Side-chain swaps in a nanobody against a DUF4258 domain

The surface that the nanobody covered took in the target's N-terminus, the end of a helix, and neighbouring strands and loops, mixing hydrophobic side chains with polar and charged ones. The target was a DUF4258 domain-containing protein from Candidatus Daviesbacteria. All structures and binding outcomes here were predicted by computer, and none was measured.

Target sequence: MKIVFTDHLLTRLKQRKISRNIVKEIFNQSLENYWDNLRNRHIVIGEVLYQGKYRKVMVAYDIIEKRIEAVTIHPITETEIKHRLQSGRWNYEKSKRKES

Starting nanobody: QVQLVESGGGLVQPGRSLRLSCAASGYTFRFFLAAWYRQAPGKQRELVASIINYGHIYYADSVKGRFTISRDNGKNTVYLQMNSLKPEDTAVYYCNVGFGTYWGQGTQVTVSS

Backbone model:
Amino acid sequence: MKIVFTDHLLTRLKQRKISRNIVKEIFNQSLENYWDNLRNRHIVIGEVLYQGKYRKVMVAYDIIEKRIEAVTIHPITETEIKHRLQSGRWNYEKSKRKES
Amino acid sequence: QVQLVESGGGLVQPGRSLRLSCAASGYTFRFFLAAWYRQAPGKQRELVASIINYGHIYYADSVKGRFTISRDNGKNTVYLQMNSLKPEDTAVYYCNVGFGTYWGQGTQVTVSS
């Protein structure tokens, strides 16, 4: 399965001076995973270097058959995350059942 | 450094089952996406199944209903249960994580009479 970058994401990476490798790093960390009920998109959060300091950065993405389309990227604070959960805009992604 | 070790391959008769395992070693980490690929002689490597850490799963049409991908994040292990094996499933099976960053060395699956 591939990650593909939309034109919007590429524009955001340029504007915010974020390398493409940071997007892959955020997915590989997968620290937090949410569903955005307003935008109908998946959210993944990693903690990465952004403008000289480590902070949480979110990527919004879609799953289309055998590819992941990364749509946008921006930094996010704990307060913003809490507000989105409390308002019901974001829900936790379902946990995978353990198999052995 | 991360190493992926596939196991569980072998020679089996058509209609039988095999269970492949892929264990990550070197350090503990959680991959967003884990996948099984296969490559038959003279063919390009193809995606067989993939699983996201929160449970989203993809299967190739050729294996739907016969193969089951699963993962145990606590053991850093990904599995492929292969039922009702056919000669067309004969290939080297590769585990992949990190969107192509880490690959195993492969395990041979041969299905023949």

Residues are numbered sequentially along each chain, not by an antibody scheme. Every swap was made in the binder, and each candidate was built on and compared with the working design, the best one up to that point.

The first candidate carried F29Y in CDR1, where the phenylalanine had no lasting contact with the target. Following the swap, predicted binding was essentially unaltered. The tyrosine found no partner either, so its hydroxyl apparently had little to act on, and the starting sequence remained the working design.

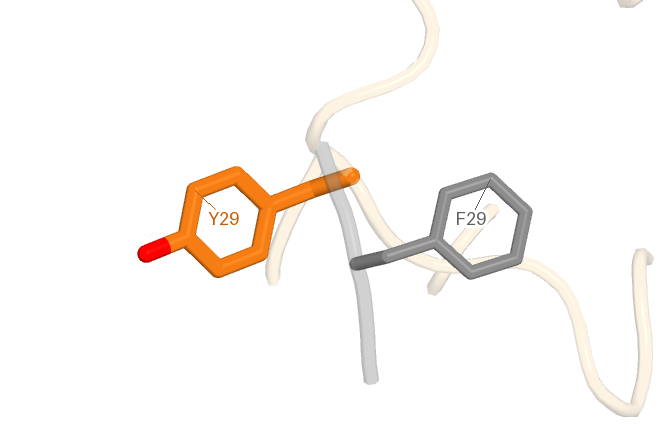
F29Y, with no target residue near enough to draw; close-ups show the old side chain in gray, the new one in orange and target residues in blue. Only one of the repeated predictions is pictured each time, with dashes for its possible hydrogen bonds; a bond that most other predictions lack is treated as absent in the text.

The next paired F32D in CDR1 with Y54R in CDR2. Binder F32 had rested against target F27, S30, Y61 and I68, while Y54 lay against target N33 and E93 and hydrogen-bonded to H42 and Y61. The outcome was a large predicted loss of binding, and the pair was dropped. The complex could no longer be modelled reliably. Burying a carboxylate in a mostly hydrophobic patch is costly, but losing the tyrosine could also have been responsible.

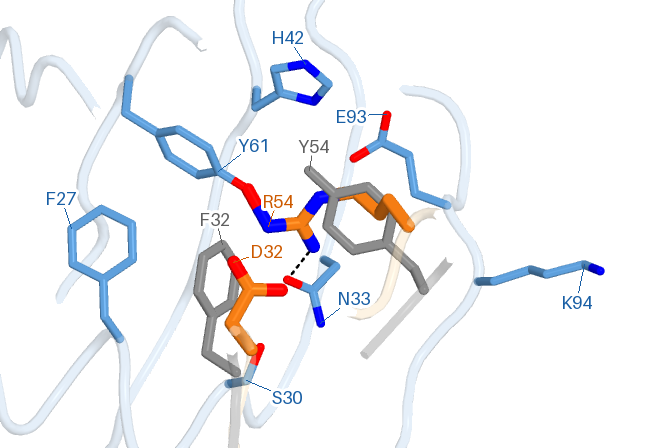
Y54R and F32D with target F27, S30, N33, H42, Y61 and E93.

Another candidate combined L33M in CDR1, G55W in CDR2 and F99W in CDR3. L33 had touched target M1, G55 had no regular partner, and F99 sat against target I3, F27 and I68. Together the swaps pushed predicted binding downward and were set aside. The binder's placement became uncertain, perhaps because one of the bulky tryptophans did not fit.

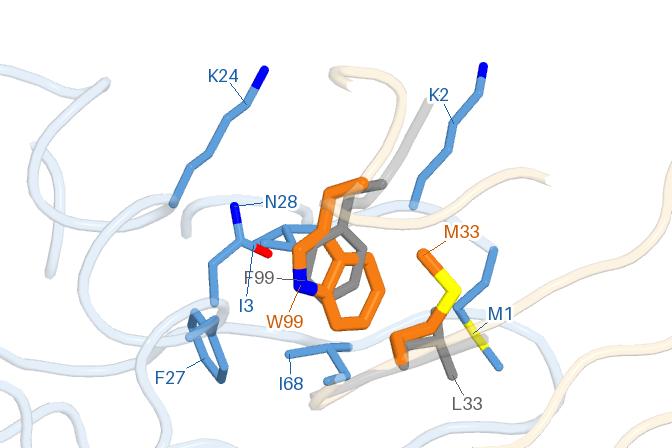
F99W and L33M with target M1, I3, F27 and I68.

S50L, N53Y, Y54F and Y58Q then changed CDR2 together. S50 had grazed target M1, N53 hydrogen-bonded to target S30, Y54 bonded to target H42 and Y61, and Y58 lay along target E65 and K66. This variant showed a steep loss of predicted affinity and was not kept. No dependable binding geometry emerged. Removing the amide at 53 and the hydroxyl at 54 plausibly broke the loop's hydrogen bonds, though no single swap could be blamed.

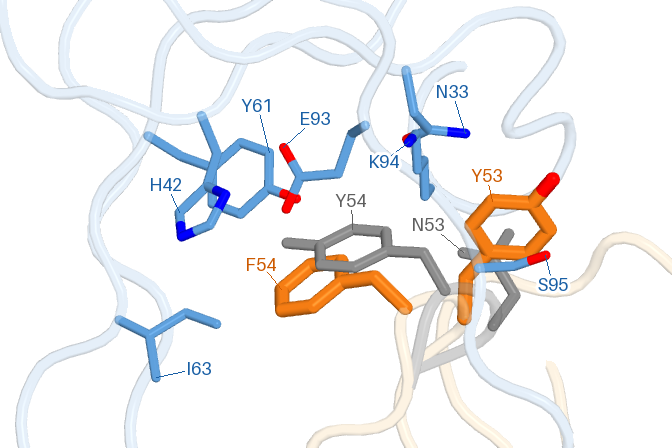
Y54F and N53Y with target N33, H42, Y61, I63 and E93.

G98R altered a CDR3 glycine that had brushed target K24 and N28. Carrying it, the binder was predicted to interact far more weakly than the working design, so the glycine stayed. The variant had no well-defined position on the target. A long, positive side chain probably lacked room so close to the helix, and target K24 may have repelled it.

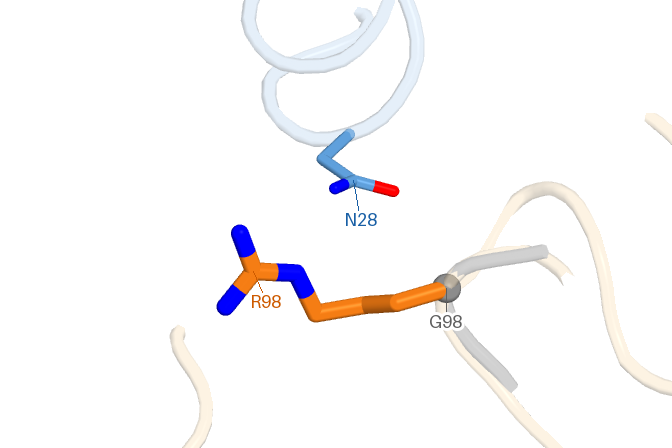
G98R beside target N28, with the variant laid onto the earlier design's pose.

The next candidate joined F32L in CDR1 to I51S, Y54H and Y58M in CDR2. I51 had no consistent target contact, but F32 covered the patch around target F27, Y54 bonded to target H42 and Y61, and Y58 met target E65 and K66. Following these swaps, predicted binding was sharply reduced, and none was retained. The docking was too uncertain to interpret. Altering three interface aromatics at once may have removed too much packing.

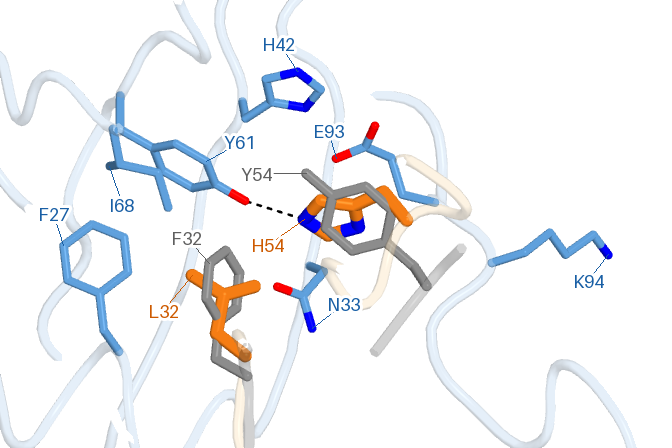
Y54H and F32L with target F27, N33, H42, Y61, I68 and E93.

Y58E on its own replaced the CDR2 tyrosine lying against target E65 and K66. The outcome was a large loss of predicted binding, and the tyrosine was kept. No credible complex was obtained. Although glutamate might have paired with target K66, it also brought negative charge near E65 and gave up a broad ring that had likely packed against both side chains.

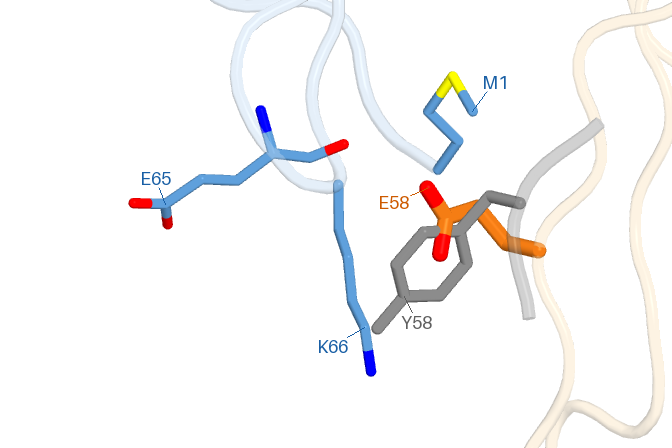
Y58E with target M1, E65 and K66.

N53D and Y54S changed the CDR2 residues that hydrogen-bonded to target S30 and to target H42 and Y61, respectively. The pair drove predicted binding far downward and was discarded. The binder had no trustworthy placement. Serine was probably too short to reach the tyrosine's partners, and aspartate lacked asparagine's side-chain hydrogen-bond donor; either could have mattered.

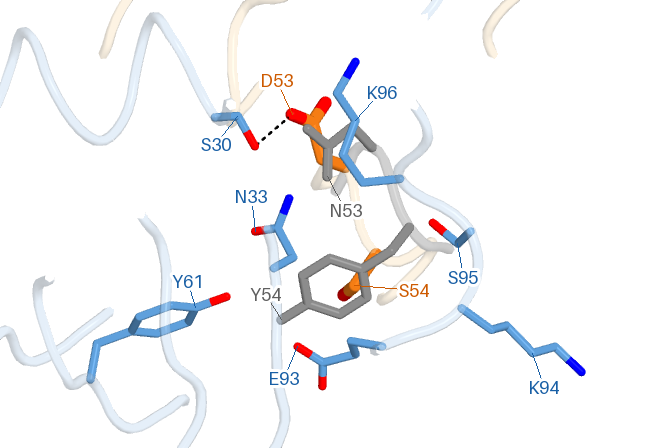
Y54S and N53D with target S30, N33, Y61 and E93.

R30I replaced a CDR1 arginine that had only skimmed target N28 and Q29. This variant gave a predicted affinity gain and became the working design. The isoleucine lightly touched the same residues and target S30, while binder Y27 gained a hydrogen bond to the backbone of target N28. The benefit may have been indirect, with the loop settling against the helix end, or may have come from shedding positive charge near a lysine- and arginine-rich target.

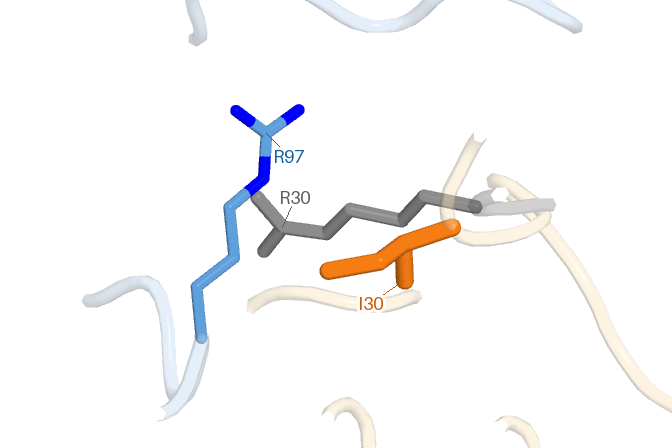
R30I with target R97.

F29Y then returned alongside I52L in CDR2 and F99V in CDR3. By now binder F29 touched target Q29 and L31, I52 touched target I63, and F99 lay against target I3, F27 and I68. With all three swaps, the modelled interaction was stronger than that of the working design, and they were carried forward. Y29 met target N28 and Q29, L52 met I68, and V99 met I3, F27 and N28. Binder F32 also reached target I3, binder S50 settled against M1, and the bond from binder Y27 to target N28 no longer went to the backbone. The smaller valine may have let its neighbours move closer, but its share was not isolated.

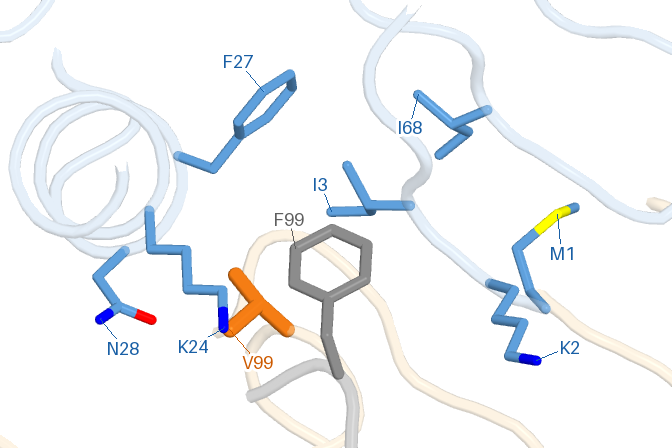
F99V with target I3, F27, N28 and I68.

G55R and V99L came next. G55 in CDR2 had just reached target S95, and V99 in CDR3 fitted against target I3, F27 and N28. Following the pair, predicted binding was greatly reduced, leaving the working design unchanged. The arrangement of the complex was unresolved. As with the earlier tryptophans, both positions had grown together, so crowding at either, or loss of glycine's backbone freedom, was a possible cause.

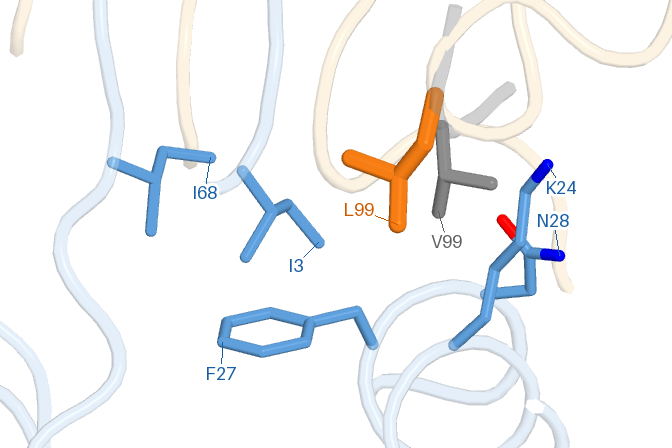
V99L with target I3, K24, F27, N28 and I68.

L33M, Y54H, H56Y and T101D spanned all three CDRs. L33 had touched target M1 and H56 target I63, while T101 no longer held its starting hydrogen bond to target K24. Y54 had kept its original contacts and added a backbone hydrogen bond with target S95. The outcome was a predicted gain in binding, and this became the working design. M33 touched target M1 and I3, and H54 kept only the bond to Y61 and the packing against E93. Y56 covered target M1 and I63 and bonded to the backbone of E65, D101 formed a salt bridge with K24, and binder L52 gained contact with M1 and I63. Fuller packing around target M1 and the charge pair may have outweighed the contacts lost at 54. L33M and Y54H had both appeared in weaker candidates, a reminder that a group's result does not judge each member.

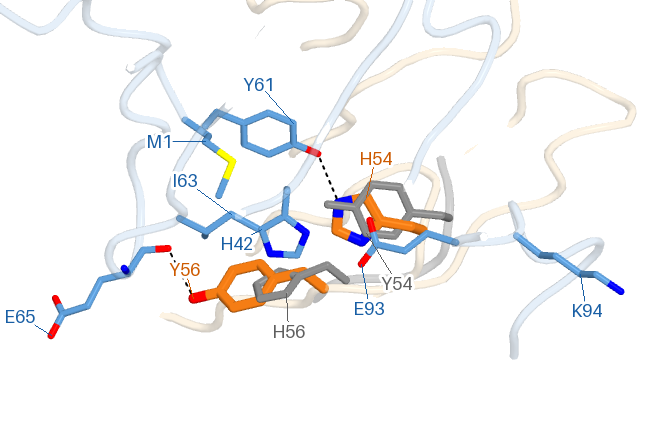
Y54H and H56Y with target M1, H42, Y61, I63, E65 and E93.

F31P in CDR1 and G100N in CDR3 changed residues with no persistent target contacts. They pushed predicted binding downward and were not adopted. P31 remained out of contact and N100 grazed target N28, while binder Y27 lost its bond to that residue and binder V99 lost contact with target F27. The asparagine may have disturbed the fit at the helix, although the proline could have contributed.

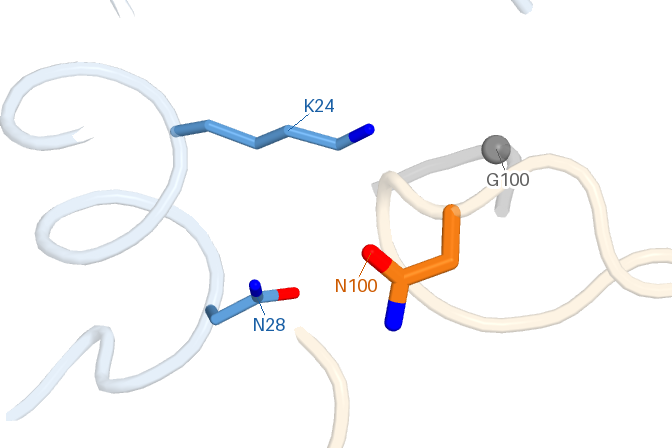
G100N with target K24 and N28, the old binder laid onto the new pose.

F31P was then paired with A34M, also in CDR1 and likewise without a steady target partner. This variant showed a predicted affinity gain and took over as the working design. Neither new residue engaged the target, so the contacts did not explain the result. A stiffer loop or better packing within the nanobody was possible, and the tolerance of proline here made G100N the likelier cause of the previous loss.

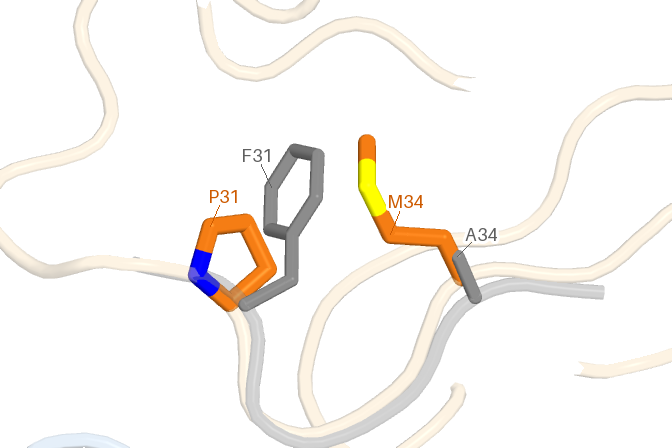
F31P and A34M, with no target residue near enough to draw.

Y27P and Y58I replaced the CDR1 tyrosine bonded to target N28 and the CDR2 tyrosine lying against target E65 and K66. Carrying them, the binder had a weaker predicted interaction than the working design, and both tyrosines stayed. P27 made no lasting contact, I58 touched target M1, I63 and K66, and binder H54 picked up target N33. However, binder L52 lost target I63, and binder Y56 lost both target M1 and its bond to the E65 backbone. The new packing apparently did not repay the lost bonds and disturbed neighbours.

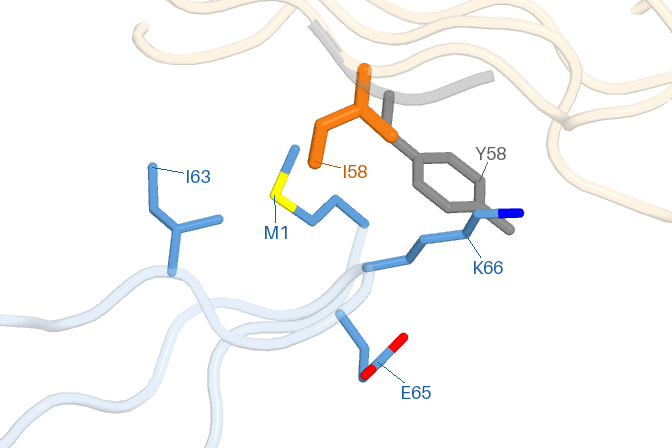
Y58I with target M1, I63, E65 and K66.

Y29F and H54N followed. Y29 in CDR1 had lain across target N28, Q29 and L31, and H54 in CDR2 bonded to target Y61 and touched E93. Following these swaps, predicted binding was reduced, and neither was kept. F29 held the same contacts, whereas N54 touched and bonded to target E93 but no longer bonded to Y61. That pointed to position 54 as the likelier cause, without proving it.

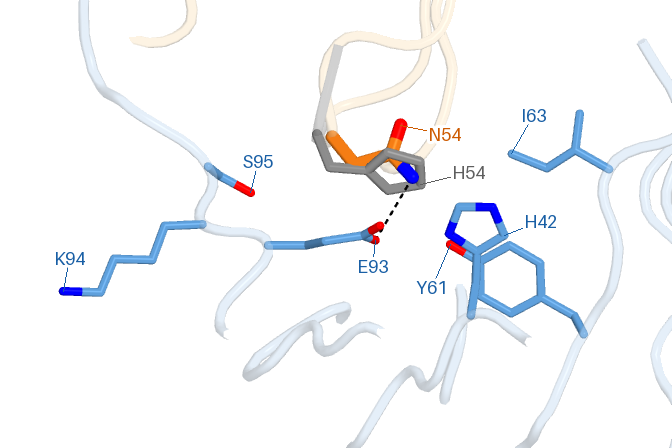
H54N with target H42, Y61, I63 and E93.

Y29W and M33G in CDR1 were combined with S50V in CDR2. Y29 had covered target N28, Q29 and L31, and both M33 and S50 touched target M1. The outcome was a large predicted loss of binding, and the working design stood. The binder shifted, with W29 bonding to the backbone of target N28 and touching Q29. V50 still met target M1, but G33 touched nothing steadily, binder Y56 lost M1, and binder Y27 lost its bond to N28. A gap beside M1, a larger ring at the helix end, or both may have moved it.

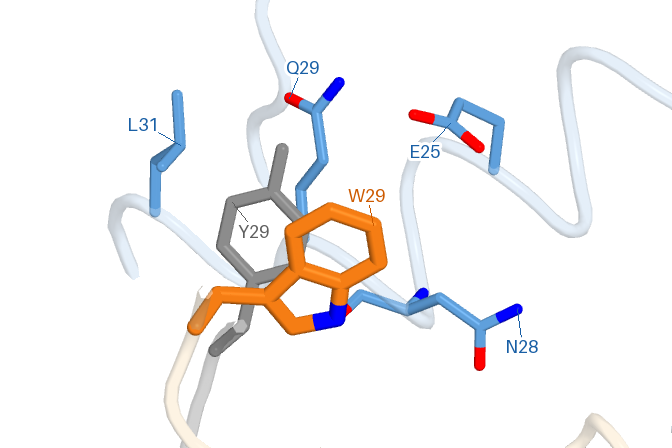
Y29W with target E25, N28, Q29 and L31.

The best design overall therefore carried F29Y, R30I, F31P, L33M, A34M, I52L, Y54H, H56Y, F99V and T101D. It was predicted to bind far better than the start, with a confidently modelled interface.

Final nanobody: QVQLVESGGGLVQPGRSLRLSCAASGYTYIPFMMAWYRQAPGKQRELVASILNHGYIYYADSVKGRFTISRDNGKNTVYLQMNSLKPEDTAVYYCNVGVGDYWGQGTQVTVSS

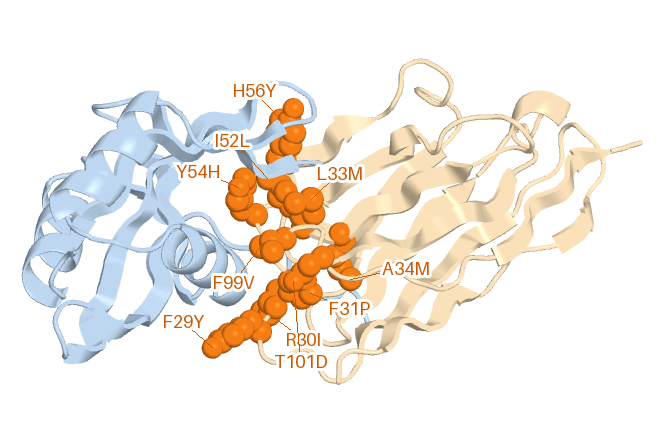
The final complex, with the target in pale blue, the binder in pale orange and side chains that differ from the start as orange spheres.

For this target, the predictions favored hydrophobic packing edged by hydrogen bonds. Binder F32 covered target I3, F27, S30, Y61 and I68, with a compact valine at 99 beside it. Binder M33, L47, S50, L52 and Y56 surrounded target M1, whose backbone bonded to framework Y37. At the edges, the favored residues were Y27 bonding to target N28, an aromatic at 29 along the helix end, N53 bonding to target S30, a histidine or tyrosine at 54 bonding to target Y61, and tyrosines at 56 and 58 against the E65 loop. Isoleucine was preferred to arginine at 30. The salt bridge from binder D101 to target K24 was less certain, since it was not among the final design's contacts.

The clearest things to avoid were arginine at 98 and glutamate at 58, each of which sharply lowered predicted binding on its own. Evidence from grouped swaps was weaker, but it argued against replacing F32 or N53, stripping the side chain from 33, enlarging the glycines at 55 and 100, or putting leucine or tryptophan at 99.